# Substitutions in a minibinder against a DUF4326 domain-containing protein

The surface that this binder covers on its target, a DUF4326 domain-containing protein from an uncultured Flavobacterium species, is built mostly from loops. They present an arginine, aromatic rings and several threonines, and beside them a short helical stretch displays a tyrosine between two basic residues.

Target sequence: MAENFQQELDIIKENKSLYGHLVKNKYRDGNDGIYIGRGSKWGNQWTHLAHTTAPYVVNSREEAVVMHRRNLIKMIRNNEIKLSDLAELADKTLICFCSPDFCHGHTLSAAAHWAKLELQKQGR

Starting binder, 71 residues in three helices: QSEEERRARYLRESIRILKRLKRRVEELKREGRDSERVQQLLYEFEDALEASDVEEAYEMMRKLMRELERQ

Helix 1 of the binder lies against target L49, H51 and T52. Helix 2 runs past target Y35, R38 and F97, while helix 3 meets target N25, Y27 and F97. All structures and binding changes here come from a computational model, and none is measured. Each trial makes a substitution in the parent sequence, meaning the best design up to that point.

## Trial 1: E50R

Binder E50, on helix 2, forms a salt bridge with target R38, hydrogen-bonds to target T47 and rests against target L49. It would seem that E50R leaves predicted affinity far lower. The variant cannot be placed on the target with confidence, so its contacts are unknown. Reversing the charge probably turns attraction to R38 into repulsion.

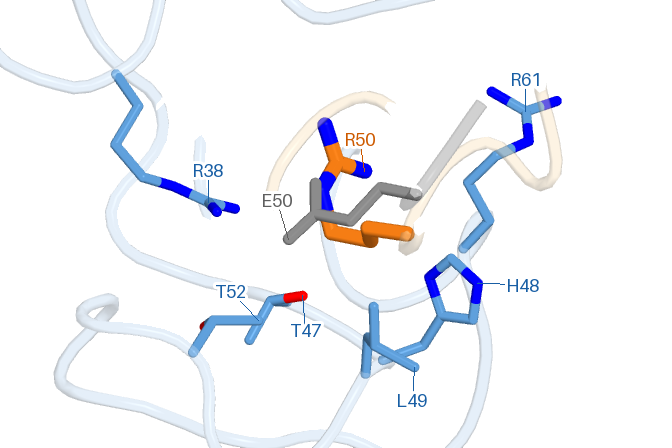
E50R laid onto the parent's pose, with the old side chain gray, the new one orange and target residues, including R38, T47 and L49, blue. Here and below, any dashes link polar atoms that lie close in one sampled model; a bond that most other predictions lack is treated as absent in the text.

## Trial 2: Y43I

Binder Y43, on helix 2, lies against target R38 and G39. Assuming the binder acquires Y43I, the complex is expected to be much less stable. No reliable arrangement of the two proteins emerges. A flat ring may cover this stretch of loop in a way that a shorter, branched side chain cannot.

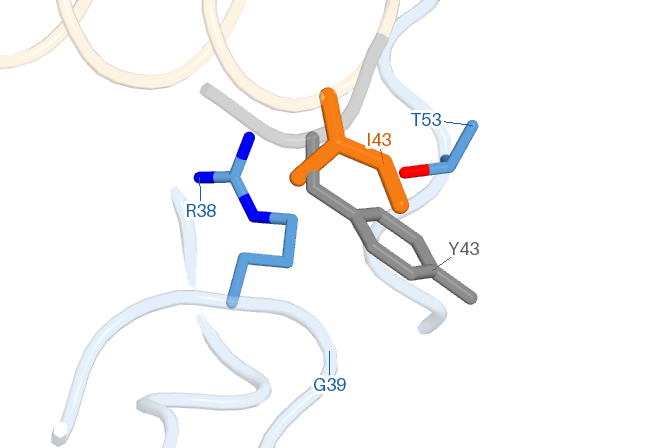
Y43I beside target R38, G39 and T53.

## Trial 3: L49F

Binder L49, on helix 2, touches a target leucine that is also numbered 49. The predicted effect of L49F is unfavorable for binding. The phenylalanine still meets that leucine, but binder E56 leaves target Y27 and F97, while new polar contacts appear elsewhere. The larger ring perhaps shifts how the binder sits.

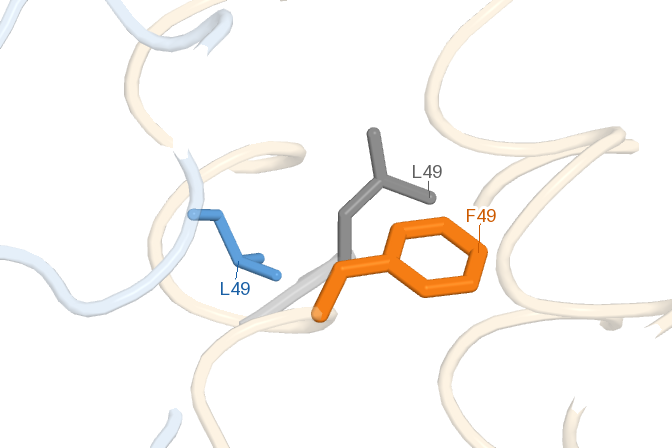
Binder L49F beside the target's L49.

## Trial 4: E44A

Binder E44, on helix 2, makes a salt bridge with target K26 and leans on target F97. In the model, E44A likely makes a looser binder than the parent sequence. Alanine touches target Y27 and F97, and its neighbors gain packing, but the salt bridge disappears, as does the hydrogen bond from binder D47 to the target R38 backbone. The added packing apparently cannot replace these polar links.

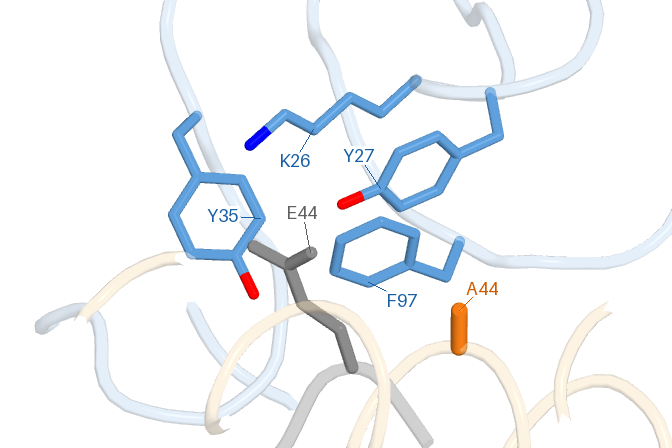
E44A among target K26, Y27, Y35 and F97.

## Trial 5: A57T

Binder A57, on helix 3, has no lasting contact with the target. The A57T variant is predicted to be a better binder than the parent sequence. Threonine makes no lasting contact either, so the interface does not explain the gain. A57T is carried forward into the parent sequence.

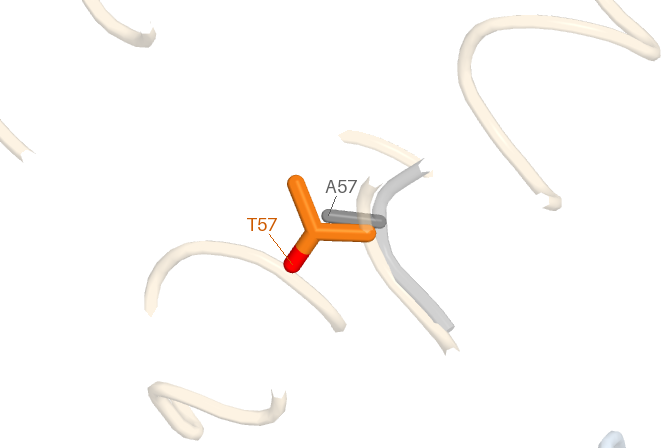
A57T, with no target residue near enough to be drawn.

## Trial 6: E46D

Binder E46, on helix 2, forms a salt bridge and a backbone hydrogen bond with target R38. It also lies against target T52 and hydrogen-bonds to both the side chain and backbone of target T53. E46D gives a large predicted loss of affinity. Aspartate keeps the threonine contacts but loses R38. Although it has the same charge, it is one methylene group shorter and probably cannot span both partners.

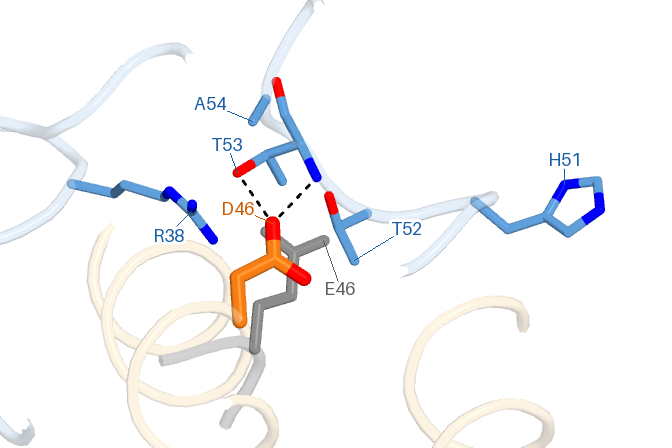
E46D with target R38, T52 and T53.

## Trial 7: E46L

E46L puts a hydrocarbon side chain in place of the same glutamate, which links target R38 and T53. This would seem to leave computed affinity far lower. Leucine touches only target T52, and binder I15, L18 and K19 on helix 1 each lose a contact. The likely cause is that a nonpolar side chain can supply neither the salt bridge nor the hydrogen bonds.

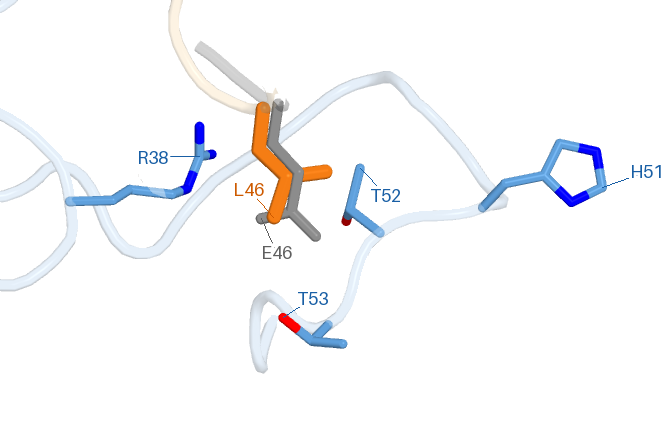
E46L near target R38, H51, T52 and T53.

## Trial 8: M60F

Binder M60, on helix 3, rests against target F97. If the binder takes on M60F, the modelled complex becomes much less stable. The new ring meets target Y27 instead, while binder Q40 loses its hydrogen bond to target Y35 and binder E44 its packing against target K26. Flexible methionine may fit beside F97 where a rigid ring cannot.

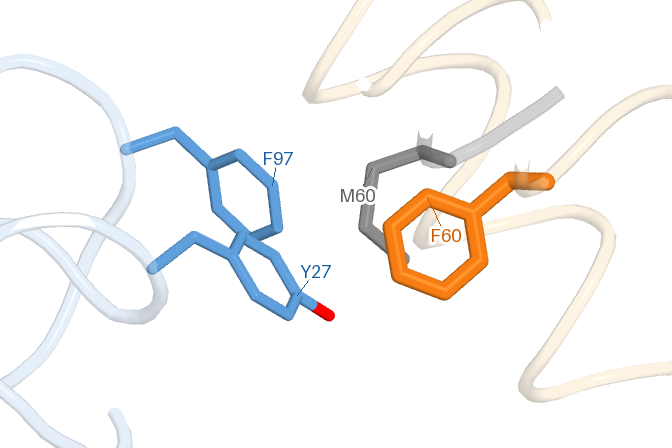
M60F with target Y27 and F97.

## Trial 9: E59P

Binder E59, on helix 3, lies against target Y27. The computed effect of E59P on binding is unfavorable. Proline has no persistent target contact, and binder I15 and L18 lose packing too. Because proline lacks the backbone amide hydrogen that a helix uses, it may distort helix 3 as well as giving up Y27.

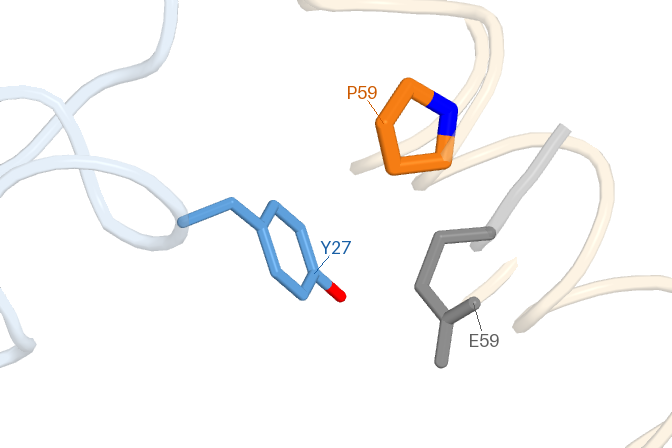
E59P near target Y27.

## Trial 10: Q40F

Binder Q40, on helix 2, hydrogen-bonds to target Y35. Relative to the parent sequence, Q40F is expected to make a looser binder. Phenylalanine lies against Y35, and binder D47 picks up a hydrogen bond to that tyrosine. Contact between the two rings seems to be worth less here than the glutamine's polar link.

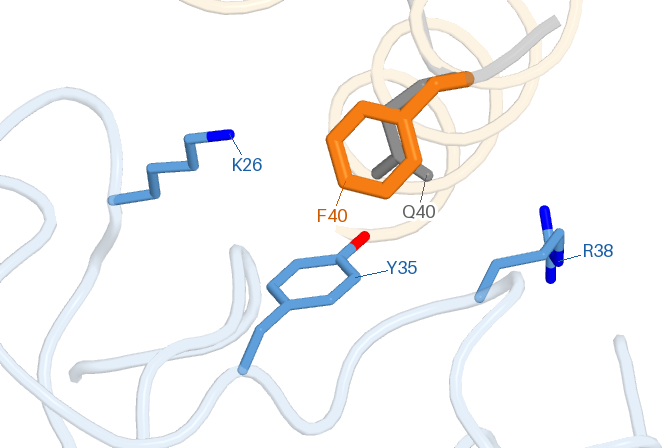
Q40F with target K26, Y35 and R38.

## Trial 11: E44D

E44D shortens the helix 2 acid that pairs with target K26 and touches target F97. Against this target, the variant is predicted to bind better than the parent sequence. Aspartate keeps those contacts and adds a hydrogen bond to target Y35. Binder Q40 gains a hydrogen bond to the target R38 backbone, and binder E55 reaches target Y27.

Unlike alanine, aspartate retains the charge, and its shorter reach may let the helix settle more snugly. E44D joins A57T in the parent sequence.

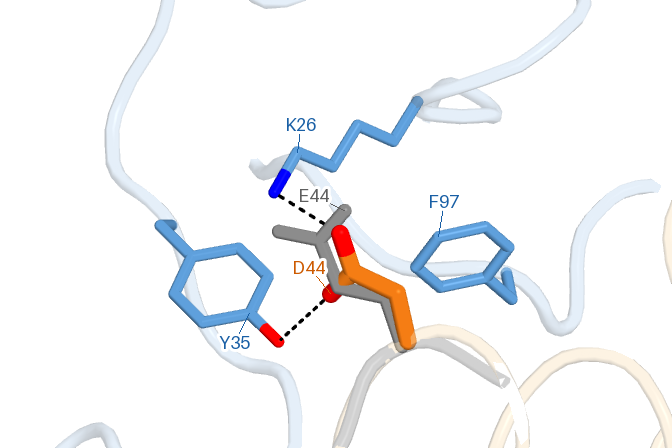
E44D among target K26, Y35 and F97.

## Trial 12: E46T

E46T places a small, neutral hydroxyl side chain where glutamate engages target R38, T52 and T53. The result is a large drop in predicted affinity. Threonine touches T52 and keeps a hydrogen bond to T53, but it loses R38. As with aspartate, serving only the target's threonines appears insufficient.

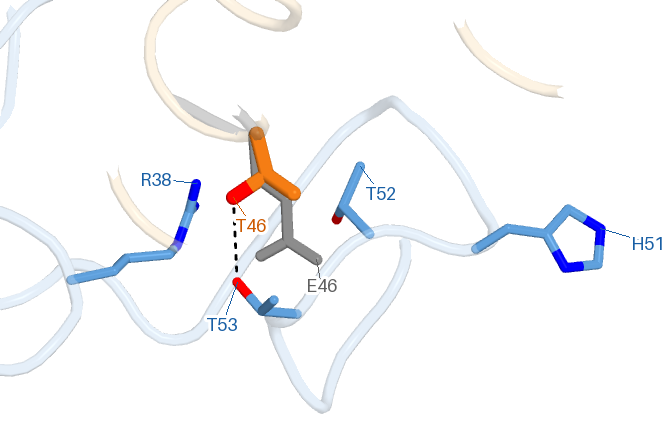
E46T beside target R38, H51, T52 and T53.

## Trial 13: L18I

Binder L18, on helix 1, sits against target T52. It would seem that L18I leaves modelled affinity lower. Isoleucine leaves T52 and only grazes target H51, and binder E46 loses its backbone hydrogen bond to target R38. The two side chains are isomers, so the difference probably lies in shape, with isoleucine branching closer to the backbone.

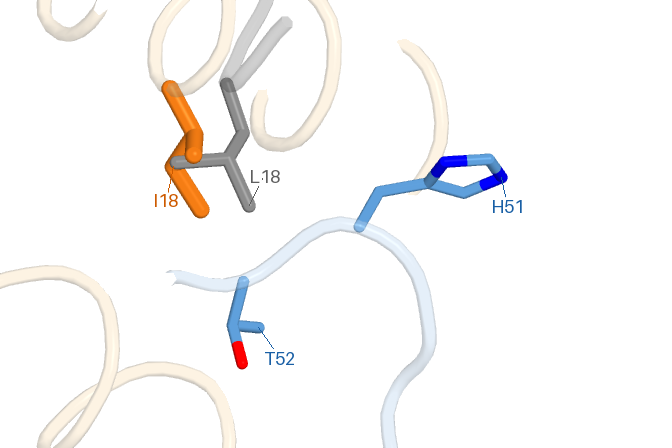
L18I near target H51 and T52.

## Trial 14: A48V

Binder A48, on helix 2, only brushes target F97. Assuming the binder acquires A48V, the complex is predicted to be far less stable. Valine makes fuller contact with F97, but packing is lost between binder D44 and target K26 and between binder L18 and target T52. Binder E46 also loses its backbone hydrogen bond to target R38. The added bulk may act as a wedge between the surfaces.

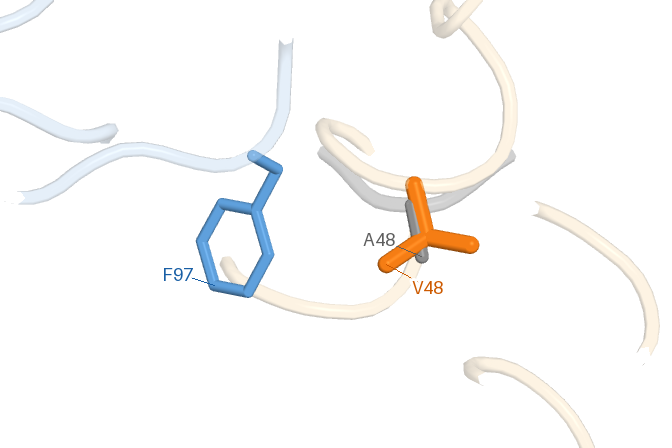
A48V beside target F97.

## Trial 15: D44F

Binder D44 pairs with target K26, hydrogen-bonds to target Y35 and touches target F97. The expected effect of D44F is strongly unfavorable for binding. Phenylalanine contacts all three but makes neither polar link, and binder Q40 loses its hydrogen bonds to target Y35 and R38. Together with the alanine result, this suggests that the position needs an acid more than it needs bulk.

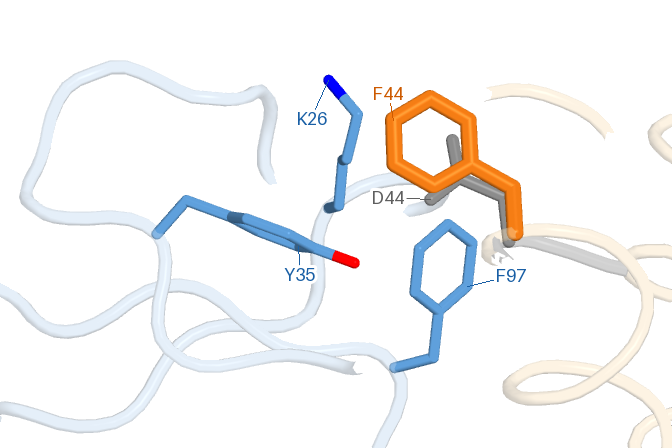
D44F among target K26, Y35 and F97.

## Trial 16: A51M

Binder A51, on helix 2, just skims target F97 and C98. In the model, A51M likely makes the binder neither tighter nor looser. Methionine reaches target R61, C98 and D101, while binder D44 loses its hydrogen bond to target Y35 and binder E56 leaves F97. Gains and losses plausibly cancel, and the parent sequence keeps alanine.

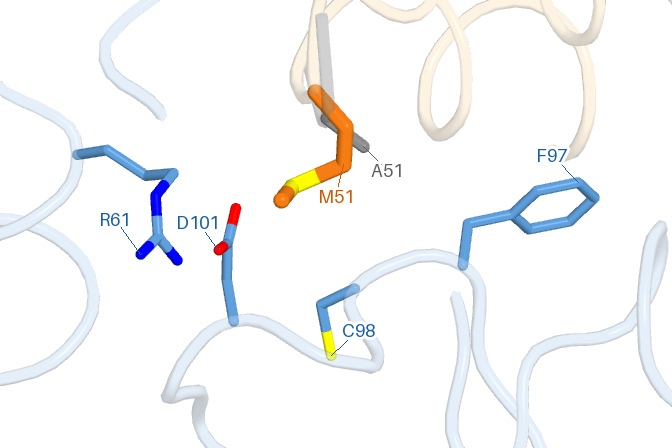
A51M with target R61, F97, C98 and D101.

## Trial 17: E46Y

E46Y sets a ring bearing a hydroxyl group in place of the glutamate that joins target R38 to T53. The variant is computed to be a far worse binder than the parent sequence. Tyrosine hydrogen-bonds to target R38, T47 and T52 and touches target A54, but the salt bridge and the bonds to T53 are gone. Several neutral contacts apparently do not make up for one well-placed carboxylate.

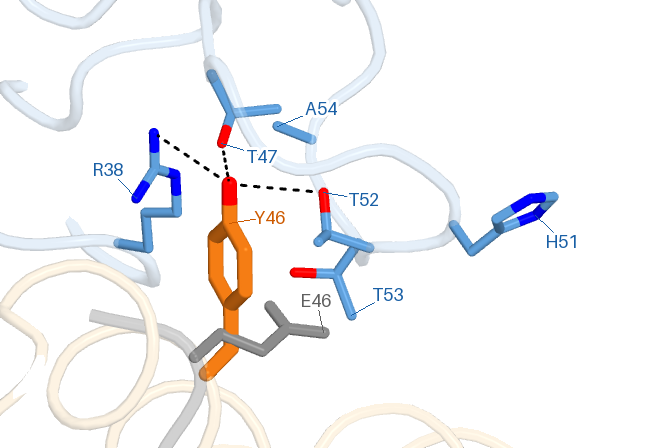
E46Y among target R38, T47, T52, T53 and A54.

## Trial 18: E56A

Binder E56, on helix 3, hydrogen-bonds to target N25 and lies against target Y27 and F97. E56A gives a predicted gain in affinity. Alanine keeps both aromatic contacts, although the hydrogen bond and some packing elsewhere are lost. The contacts alone do not explain the gain, but a methyl group may avoid the cost of stripping water from a charge held against two rings. E56A is carried forward.

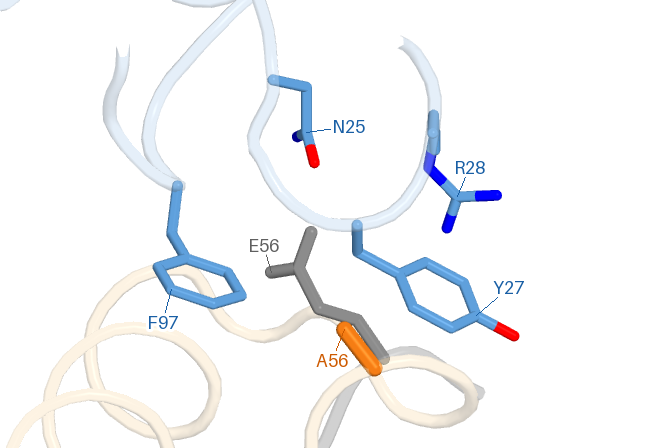
E56A with target N25, Y27, R28 and F97.

## The resulting design

The best design overall is E44D+E56A+A57T, which is predicted to bind far better than the starting binder and has a confidently modelled interface.

Final sequence: QSEEERRARYLRESIRILKRLKRRVEELKREGRDSERVQQLLYDFEDALEASDVEATYEMMRKLMRELERQ

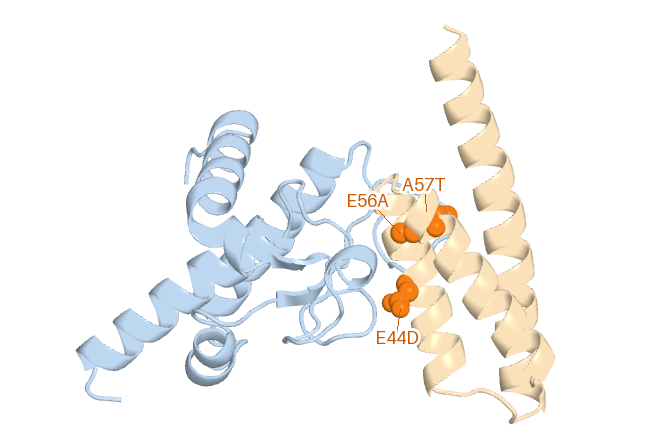
The final complex, with the target pale blue, the binder pale orange and the side chains that differ from the start as orange spheres.

## What this target wants from a binder

The predictions favor an acidic face on binder helix 2, with each acid matched in length to its partners. Position 46 calls for glutamate, the only residue tried there that both forms a salt bridge with target R38 and hydrogen-bonds to target T53. Position 44 does best with the shorter aspartate, facing target K26 and Y35. Binder E50 and D47 also pair with R38, although D47 is untested. Around these acids, the model prefers a polar glutamine at 40, an aromatic tyrosine at 43 and leucines at 18 and 49.

Near target F97, the predictions favor small or flexible nonpolar side chains: alanine at binder positions 48 and 56, and methionine at 60. Threonine at 57 helps for reasons the contacts do not reveal, and position 51 tolerates methionine without benefit. The changes to avoid are a positive charge at 50, loss of the acid at 44 or 46, proline at 59, side chains that branch close to the backbone at 18, 43 or 48, and phenylalanine at 40, 44, 49 or 60.